Q: The target is a cysteine methyltransferase from Xanthomonadales, possibly just one domain of it: MKDMKSPLDFAHPGICRVIQSIPRGRVASYGEIAARAGLPRRARLVGRVLREADASLALPWHRVVRADGCLAFAPGSVAFIEQRRRLSREGIEMTGRRVDLRRFGWQHDLDAELWAPTDA

The starting design is a 68-residue minibinder: SREDLDNALFAAAYAFKVMAKDSSVEGLRSLLQEIEGMANELGSEEARRLLAKTKQNFEEAEARKAAQ

Backbone model:
């Protein structure tokens, strides 16, 4: 039985589920994703899960931002332009390279989601 | 911060994988240069392996597009 629990194997379904759950029109930071996955000090694991994820999973990578709301990519790069385009199609406004997390962040649902009944 | 740089590198690597099939060579080269800068600043074995894999993926994408 090769059911060894590595950090990636253990957290992968949960972190991927949280990333997939970021609502259209909202963004979440790496730390917020980790916290919702039950791993509040493991923001670096979120990045590793993204790195290892198959492109065919179509994770909404464009909804993942830094804690200050900034996109990670240099302005004018292909990734920056693509992320901005995807965010714009979802009605998310940016100022320069930053998304206003007070307007577009996924922050308030954390407590409700943690206490929500699993059978609902 | 170093944690921010790790996360940026990993997101960029995922974006590279998604964009490799659709983006121009020039766009992928620009993203690769950004990834290389982040990996060099981090200096970790993990960052170096990711950069090497990304360079290989870029060379393969470049060769495929040149053959078309």
């Amino acid at each position: 039985m090769k059911d060894m629990k590595s950090p990636l194997d253990f957290a992968h379904p949960g972190i991927c589920r949280v990333i997939q759950s970021i609502p259209r029109g909202r963004v979440a930071s790496y730390g917020e994703i980790a916290a919702r996955a039950g791993l509040p000090r493991r923001a670096r694991l979120v990045g590793r899960v993204l790195r290892e994820a198959d492109a065919s999973l179509a994770l909404p990578w464009h909804r993942v931002v830094r804690a200050d709301g900034c996109l990670a990519f240099a302005p004018g790069s292909v990734a920056f332009i693509e992320q901005r385009r995807r965010l714009s199609r979802e009605g998310i406004e940016m100022t320069g390279r930053r998304v206003d997390l007070r307007r577009f962040g996924w922050q308030h649902d954390l407590d409700a989601e943690l206490w929500a009944p699993t059978d609902a | 911060s170093r944690e921010d740089l790790d996360n940026a590198l990993f997101a960029a690597a995922y974006a590279f994988k998604v964009m490799a099939k659709d983006s121009s060579v020039e766009g992928l080269r620009s993203l690769l240069q950004e990834i290389e800068g982040m990996a060099n600043e981090l200096g970790s074995e993990e960052a170096r392996r990711l950069l090497a894999k990304t360079k290989q993926n870029f060379e393969e994408a470049e060769a495929r597009k040149a053959a078309q």

Where do the two meet?

A: The site is largely helical. It includes a positively charged stretch with target Arg44, Arg48 and Arg51, the aromatic residues Tyr30, Trp61 and Phe73, and a patch around Val78 and Ala79. The binder's first helix supplies most of the contacts, with additions from its second and third. All the structures and binding effects here are computed, not measured, and may be mistaken.

Q: What happens in the first step, E46R in the binder's third helix?

A: Predicted binding is much weaker. Binder Glu46 forms a salt bridge with target Arg51, and with arginine in its place the model finds no reliable bound arrangement. Putting a positive charge beside the target's arginines probably turns attraction into repulsion. The starting design remains the parent sequence, on which the next mutation is made.

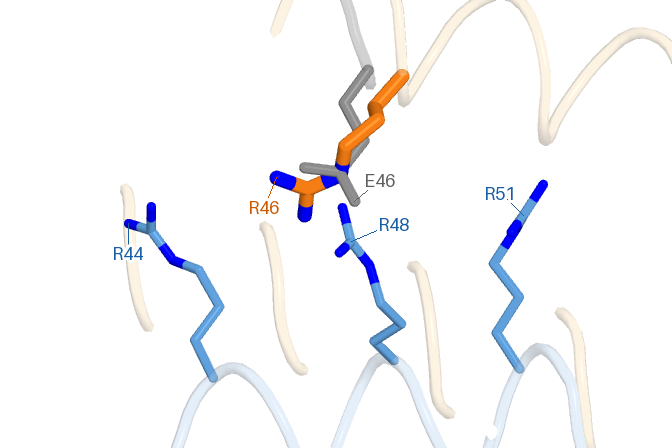
E46R is shown with the old side chain in gray, the new one in orange, and target Arg44, Arg48 and Arg51 in blue. The close-ups each come from a single predicted structure, whose polar contacts are dashed; some don't hold up in repeat predictions, and the text doesn't count them.

Q: What about N7W, in the first helix?

A: It underperforms badly in silico. Binder Asn7 rests against target Tyr30, whereas the tryptophan variant cannot be placed with confidence. The large indole ring may simply not fit there.

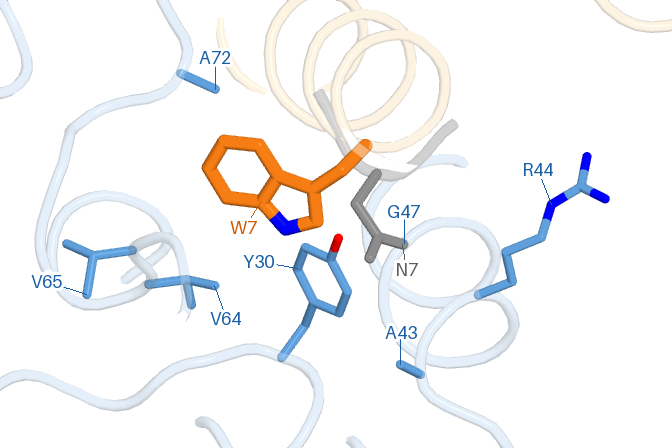
N7W is shown near target Tyr30, Arg44 and Gly47.

Q: How does Y14M fare, further along that helix?

A: The modelled interaction gets far weaker, leaving no dependable complex. Binder Tyr14 nestles among target Leu50, Ala53, Ala55, Leu59 and Trp61, and hydrogen bonds to the backbone of Asp54 and Leu59. Methionine is hydrophobic but has neither the ring nor the hydroxyl, which likely explains the loss.

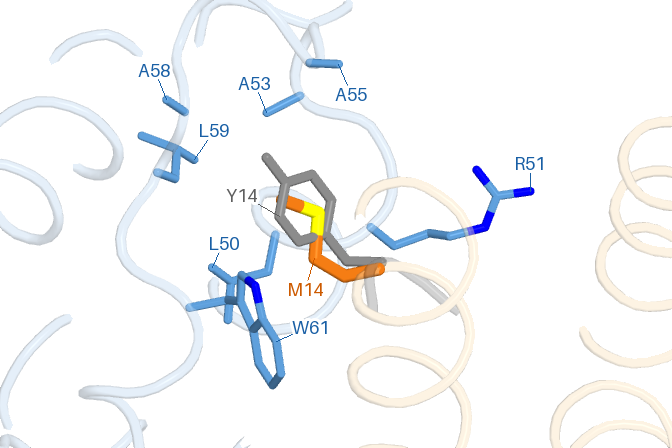
Y14M is shown among target Leu50, Ala53, Ala55, Leu59 and Trp61.

Q: And its neighbour, with A13D?

A: That mutation is predicted to diminish binding. Binder Ala13 has no consistent contact with the target, and aspartate only grazes target Arg51. The new charge gains no salt bridge, and aspartate suits a helix less well than alanine, so it may bring a cost with no return.

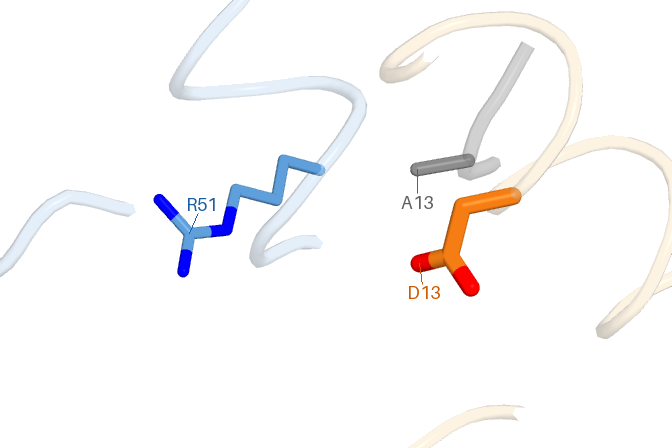
A13D is shown beside target Arg51.

Q: What does L50R do in the third helix?

A: The design is much less likely to bind, by the model. Binder Leu50 lies against target Arg51, and after the mutation the binder's placement becomes uncertain. Both the length of the new arginine and repulsion between like charges could contribute.

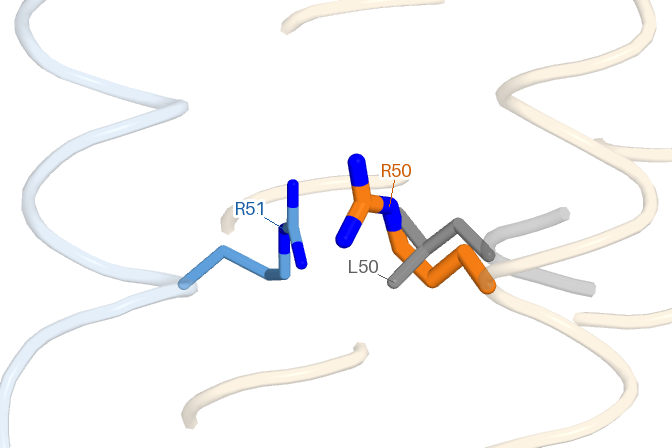
The binder's L50R mutation is shown with target Arg51.

Q: Back in the first helix, what comes of K17Y?

A: Predicted binding is far weaker, so the parent sequence is still the starting one. Binder Lys17 hydrogen bonds to the backbone of target Arg51 and Ala53, while the tyrosine variant yields no convincing complex. A flexible chain tipped with an amino group can probably reach those carbonyls in a way a rigid ring cannot.

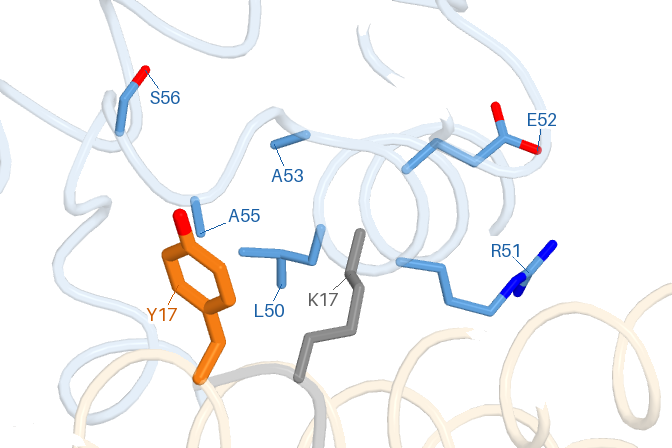
K17Y is shown near target Arg51, Glu52 and Ala53.

Q: How about F10D, on the same helix?

A: The modelled interaction gets much stronger, and F10D enters the parent sequence. Binder Phe10 lies across target Gly47, Arg48 and Arg51. Aspartate keeps the contact with Gly47 and Arg51 and adds a salt bridge to Arg51, while binder Asp4 comes to rest on target Arg66. This arginine-rich surface appears to suit a carboxylate better than an aromatic ring.

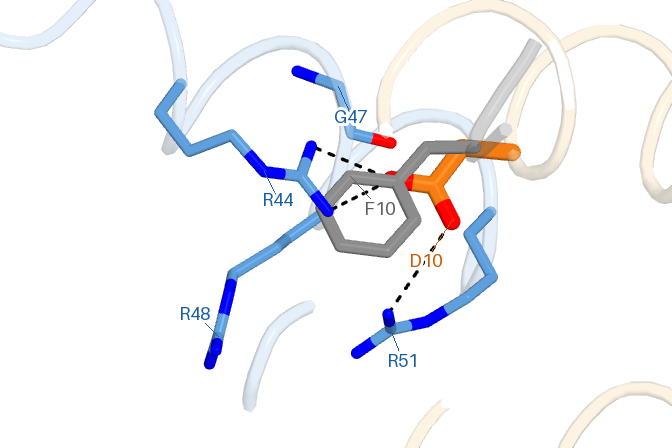
F10D is shown with target Arg44, Gly47, Arg48 and Arg51.

Q: With Asp10 in place, what does L50F do?

A: It underperforms by a wide margin in silico and is dropped. Phenylalanine touches target Arg51 as leucine does, and binder Ala13 now meets that arginine too, but binder Leu31 loses target Ala79. The bulkier ring may shift how the binder sits.

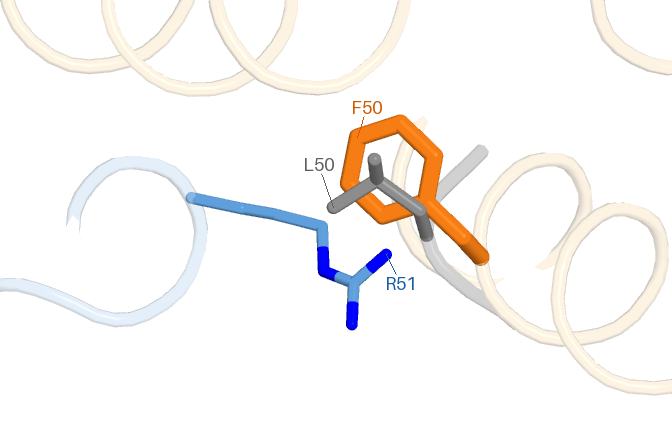
The binder's L50F mutation is shown next to target Arg51.

Q: And L50T at the same position?

A: This step is predicted to boost binding, so the parent sequence now carries F10D and L50T. Threonine still contacts target Arg51, and binder Glu46 gains a salt bridge to target Arg44. A smaller side chain may let the third helix settle more favorably against the arginines, which would also fit the losses with arginine and phenylalanine.

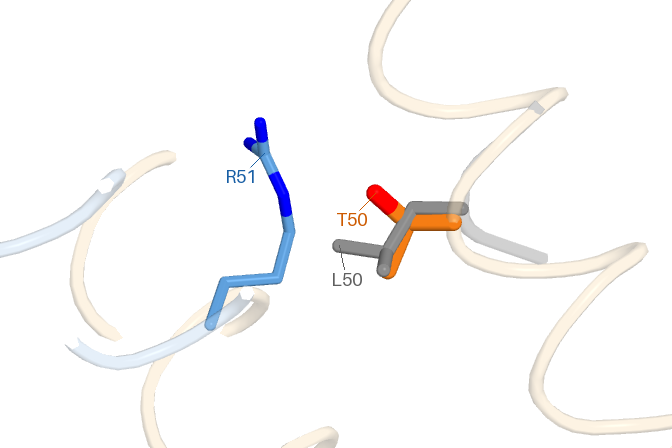
The binder's L50T mutation is shown alongside target Arg51.

Q: What follows from D10Q?

A: Predicted binding is much weaker, and Asp10 stays. In this parent sequence it forms salt bridges with target Arg44 and Arg51. Glutamine touches target Gly47, Arg48 and Arg51 and hydrogen bonds to the Arg48 backbone, but the bridges are gone. Binder Asp6 and Asn7 also lose their hold on target Arg44. Together with the phenylalanine result, this suggests that negative charge matters here.

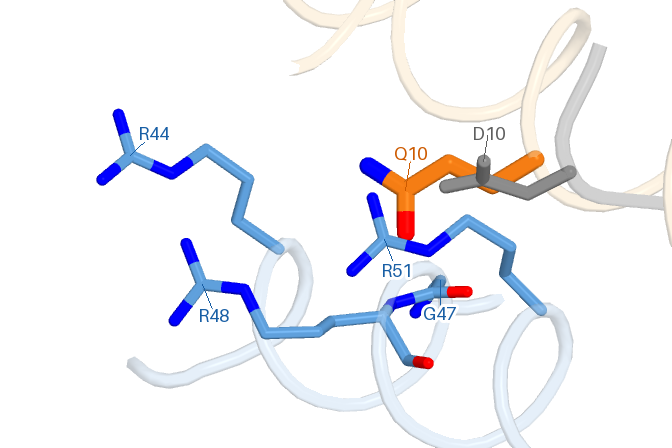
D10Q is shown among target Arg44, Gly47, Arg48 and Arg51.

Q: What is the effect of A11L, one residue along?

A: The modelled interaction is about the same, and the mutation is not kept. Binder Ala11 only brushes target Tyr30, Leu50 and Phe73, while leucine sits against Trp61 and Phe73. Binder Glu34 gains a hydrogen bond to target Ser77, but binder Lys53 loses its salt bridge to target Glu52. The gains and the loss may cancel.

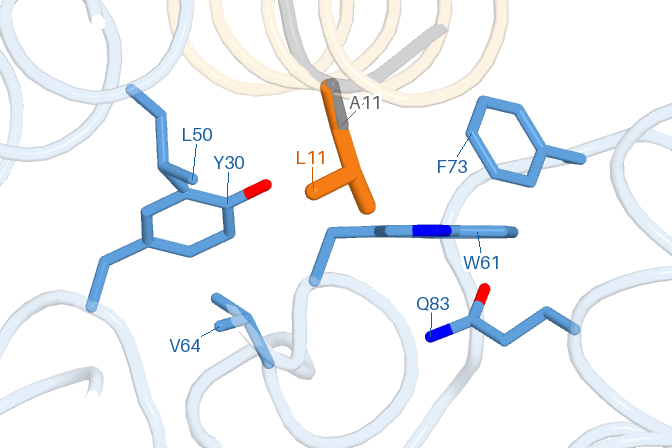
A11L is shown near target Tyr30, Leu50, Trp61 and Phe73.

Q: And D6E, earlier in that helix?

A: It performs on a par with the parent sequence in silico, so Asp6 remains. Either acid leans on target Arg44 and forms a salt bridge with it. The flexible arginine can presumably accommodate the extra length.

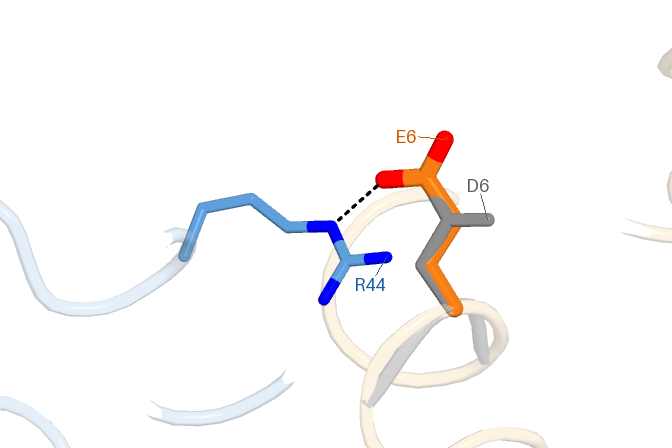
D6E is shown beside target Arg44.

Q: Moving to the second helix, how does S30R do?

A: Predicted binding is essentially unchanged, and serine stays. Binder Ser30 hardly reaches target Val78, whereas arginine lies against it. Meanwhile binder Tyr14 loses its hydrogen bond to the backbone of target Ala58, and binder Leu31 and Glu34 lose their contacts with target Ala79, perhaps offsetting the new packing.

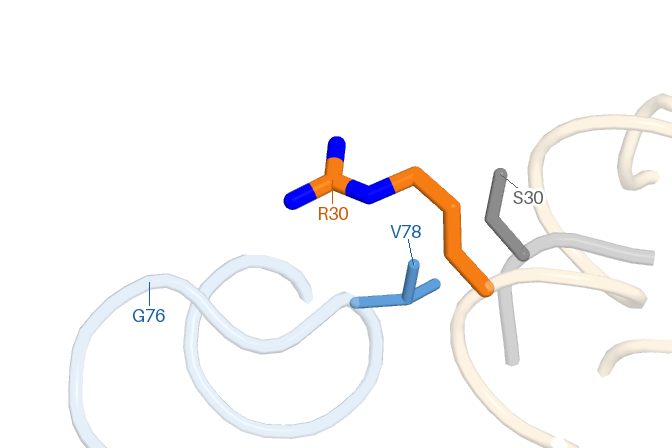
S30R is shown with target Gly76 and Val78.

Q: What about L31E, next door?

A: By the model, this variant is less likely to bind. Binder Leu31 rests on target Val78 and Ala79. Glutamate keeps those contacts and adds hydrogen bonds to their backbone, and binder Met19 reaches Val78. However, binder Ala8 leaves target Phe73, and binder Tyr14 and Glu34 lose hydrogen bonds to the backbone of target Ala58 and Val78, respectively. The new acid may compete with Glu34 for the same spot.

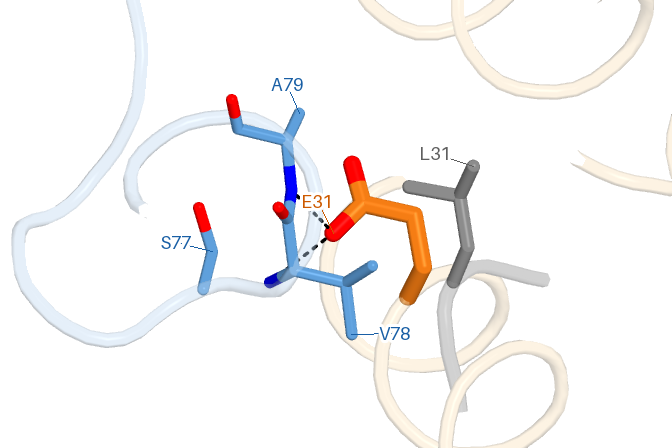
L31E is shown near target Ser77, Val78 and Ala79.

Q: How does E34W turn out, also in the second helix?

A: The modelled interaction gets weaker. Binder Glu34 touches target Ser77 and Val78 and hydrogen bonds to the backbone of Val78 and Ala79. Tryptophan contacts target Phe73 and Ser77 without those bonds. Exposed backbone amides at the start of a helix often welcome a carboxylate, and that is probably what is lost.

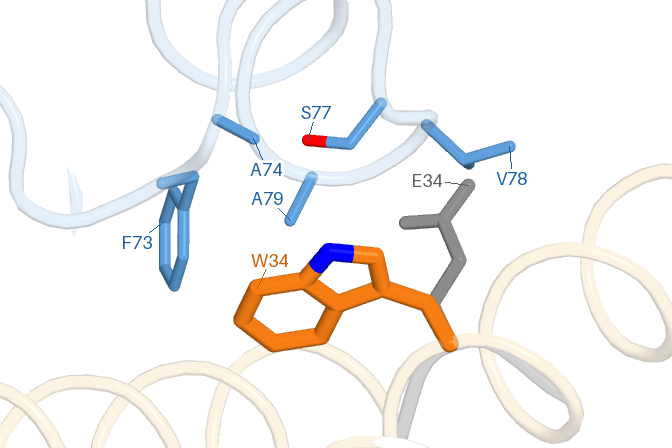
E34W is shown with target Phe73, Ser77, Val78 and Ala79.

Q: Near the binder's N-terminus, what does E3T do?

A: The design is about as likely to bind as before, by the model, and the parent sequence stands. Binder Glu3 lies against target Arg44, which threonine scarcely reaches, and binder Lys53 loses its salt bridge to target Glu52. Neither contact seems to contribute much.

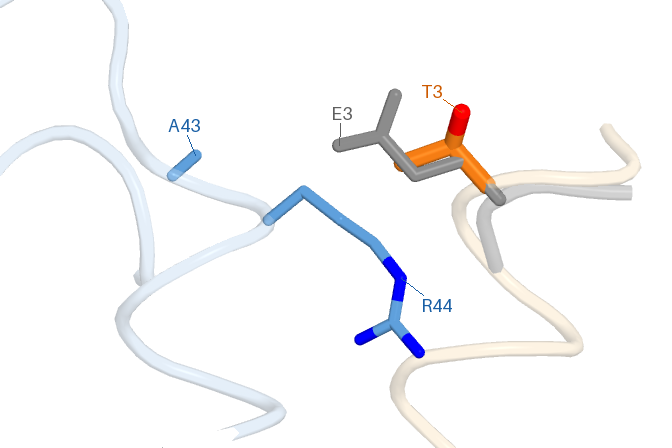
E3T is shown beside target Ala43 and Arg44.

Q: And V18F, in the first helix?

A: It is predicted to diminish binding sharply. Binder Val18 only skims target Ala55, Trp61 and Arg86, while phenylalanine presses on Ala58 and Arg86. Binder Glu3 loses target Arg44, and binder Tyr14 and Glu34 lose hydrogen bonds to the backbone of target Ala58 and Ala79. The ring may act as a wedge, but similar losses are tolerated in other steps, so the contacts do not explain the size of the drop.

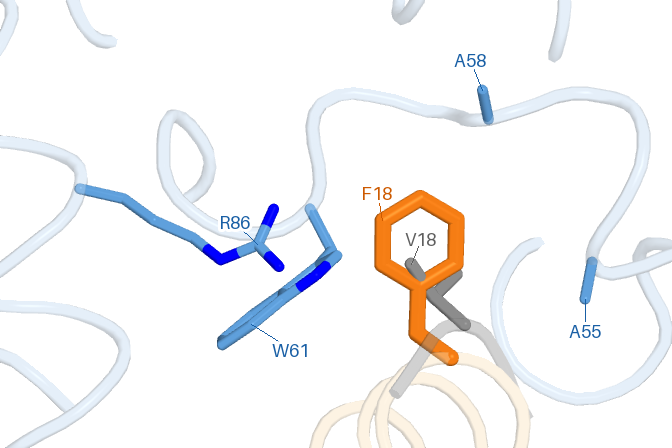
V18F is shown among target Ala55, Ala58, Trp61 and Arg86.

Q: What happens with K17P?

A: It underperforms in silico and is not carried forward. Proline touches target Ala55 but lacks the lysine's hydrogen bonds to the backbone of target Arg51 and Ala53. Binder Tyr14 also loses its bond to target Asp54, and binder Glu34 its bond to target Ala79. Proline may additionally distort the first helix.

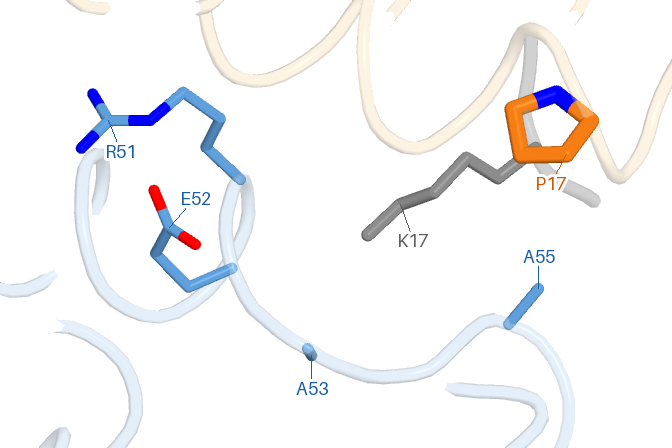
K17P is shown near target Arg51, Ala53 and Ala55.

Q: Which design comes out best overall?

A: The one carrying F10D and L50T, whose predicted binding is much stronger than the starting design's and whose interface is modelled with confidence: SREDLDNALDAAAYAFKVMAKDSSVEGLRSLLQEIEGMANELGSEEARRTLAKTKQNFEEAEARKAAQ

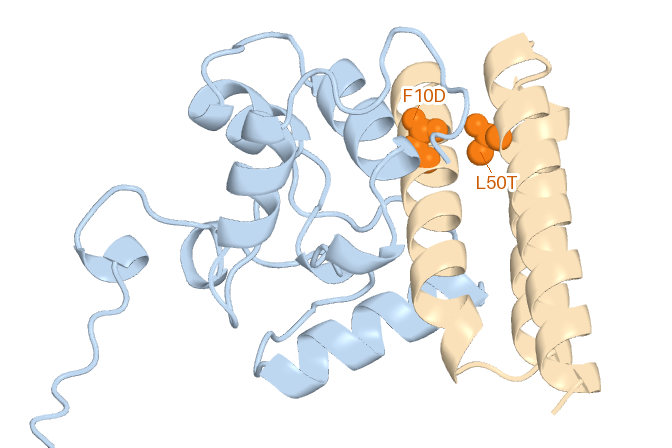
The whole final complex is shown with the target in pale blue, the binder in pale orange, and the F10D and L50T side chains as orange spheres.

Q: So what does this target want from a binder?

A: The predictions favor acids placed to form salt bridges with the target's arginines. Binder Asp10 pairs with target Arg44 and Arg51, binder Glu46 with those and Arg48, and either acid at position 6 with Arg44. At binder position 50, facing target Arg51, the small threonine does best of the residues tried.

They also favor side chains that hydrogen bond to the target's backbone: binder Tyr14, whose ring sits in the hydrophobic patch by target Trp61, along with binder Lys17 and Glu34. Beside target Val78 and Ala79, leucine is preferred to glutamate at binder position 31.

On the binder, the model argues against arginine at 46 or 50, large aromatic rings at 7, 10, 17, 18, 34 or 50, proline at 17, and aspartate at 13, where it finds no salt bridge. Positions 3, 11 and 30 tolerate the mutations tried, but extra packing at 11 or 30 brings no predicted gain.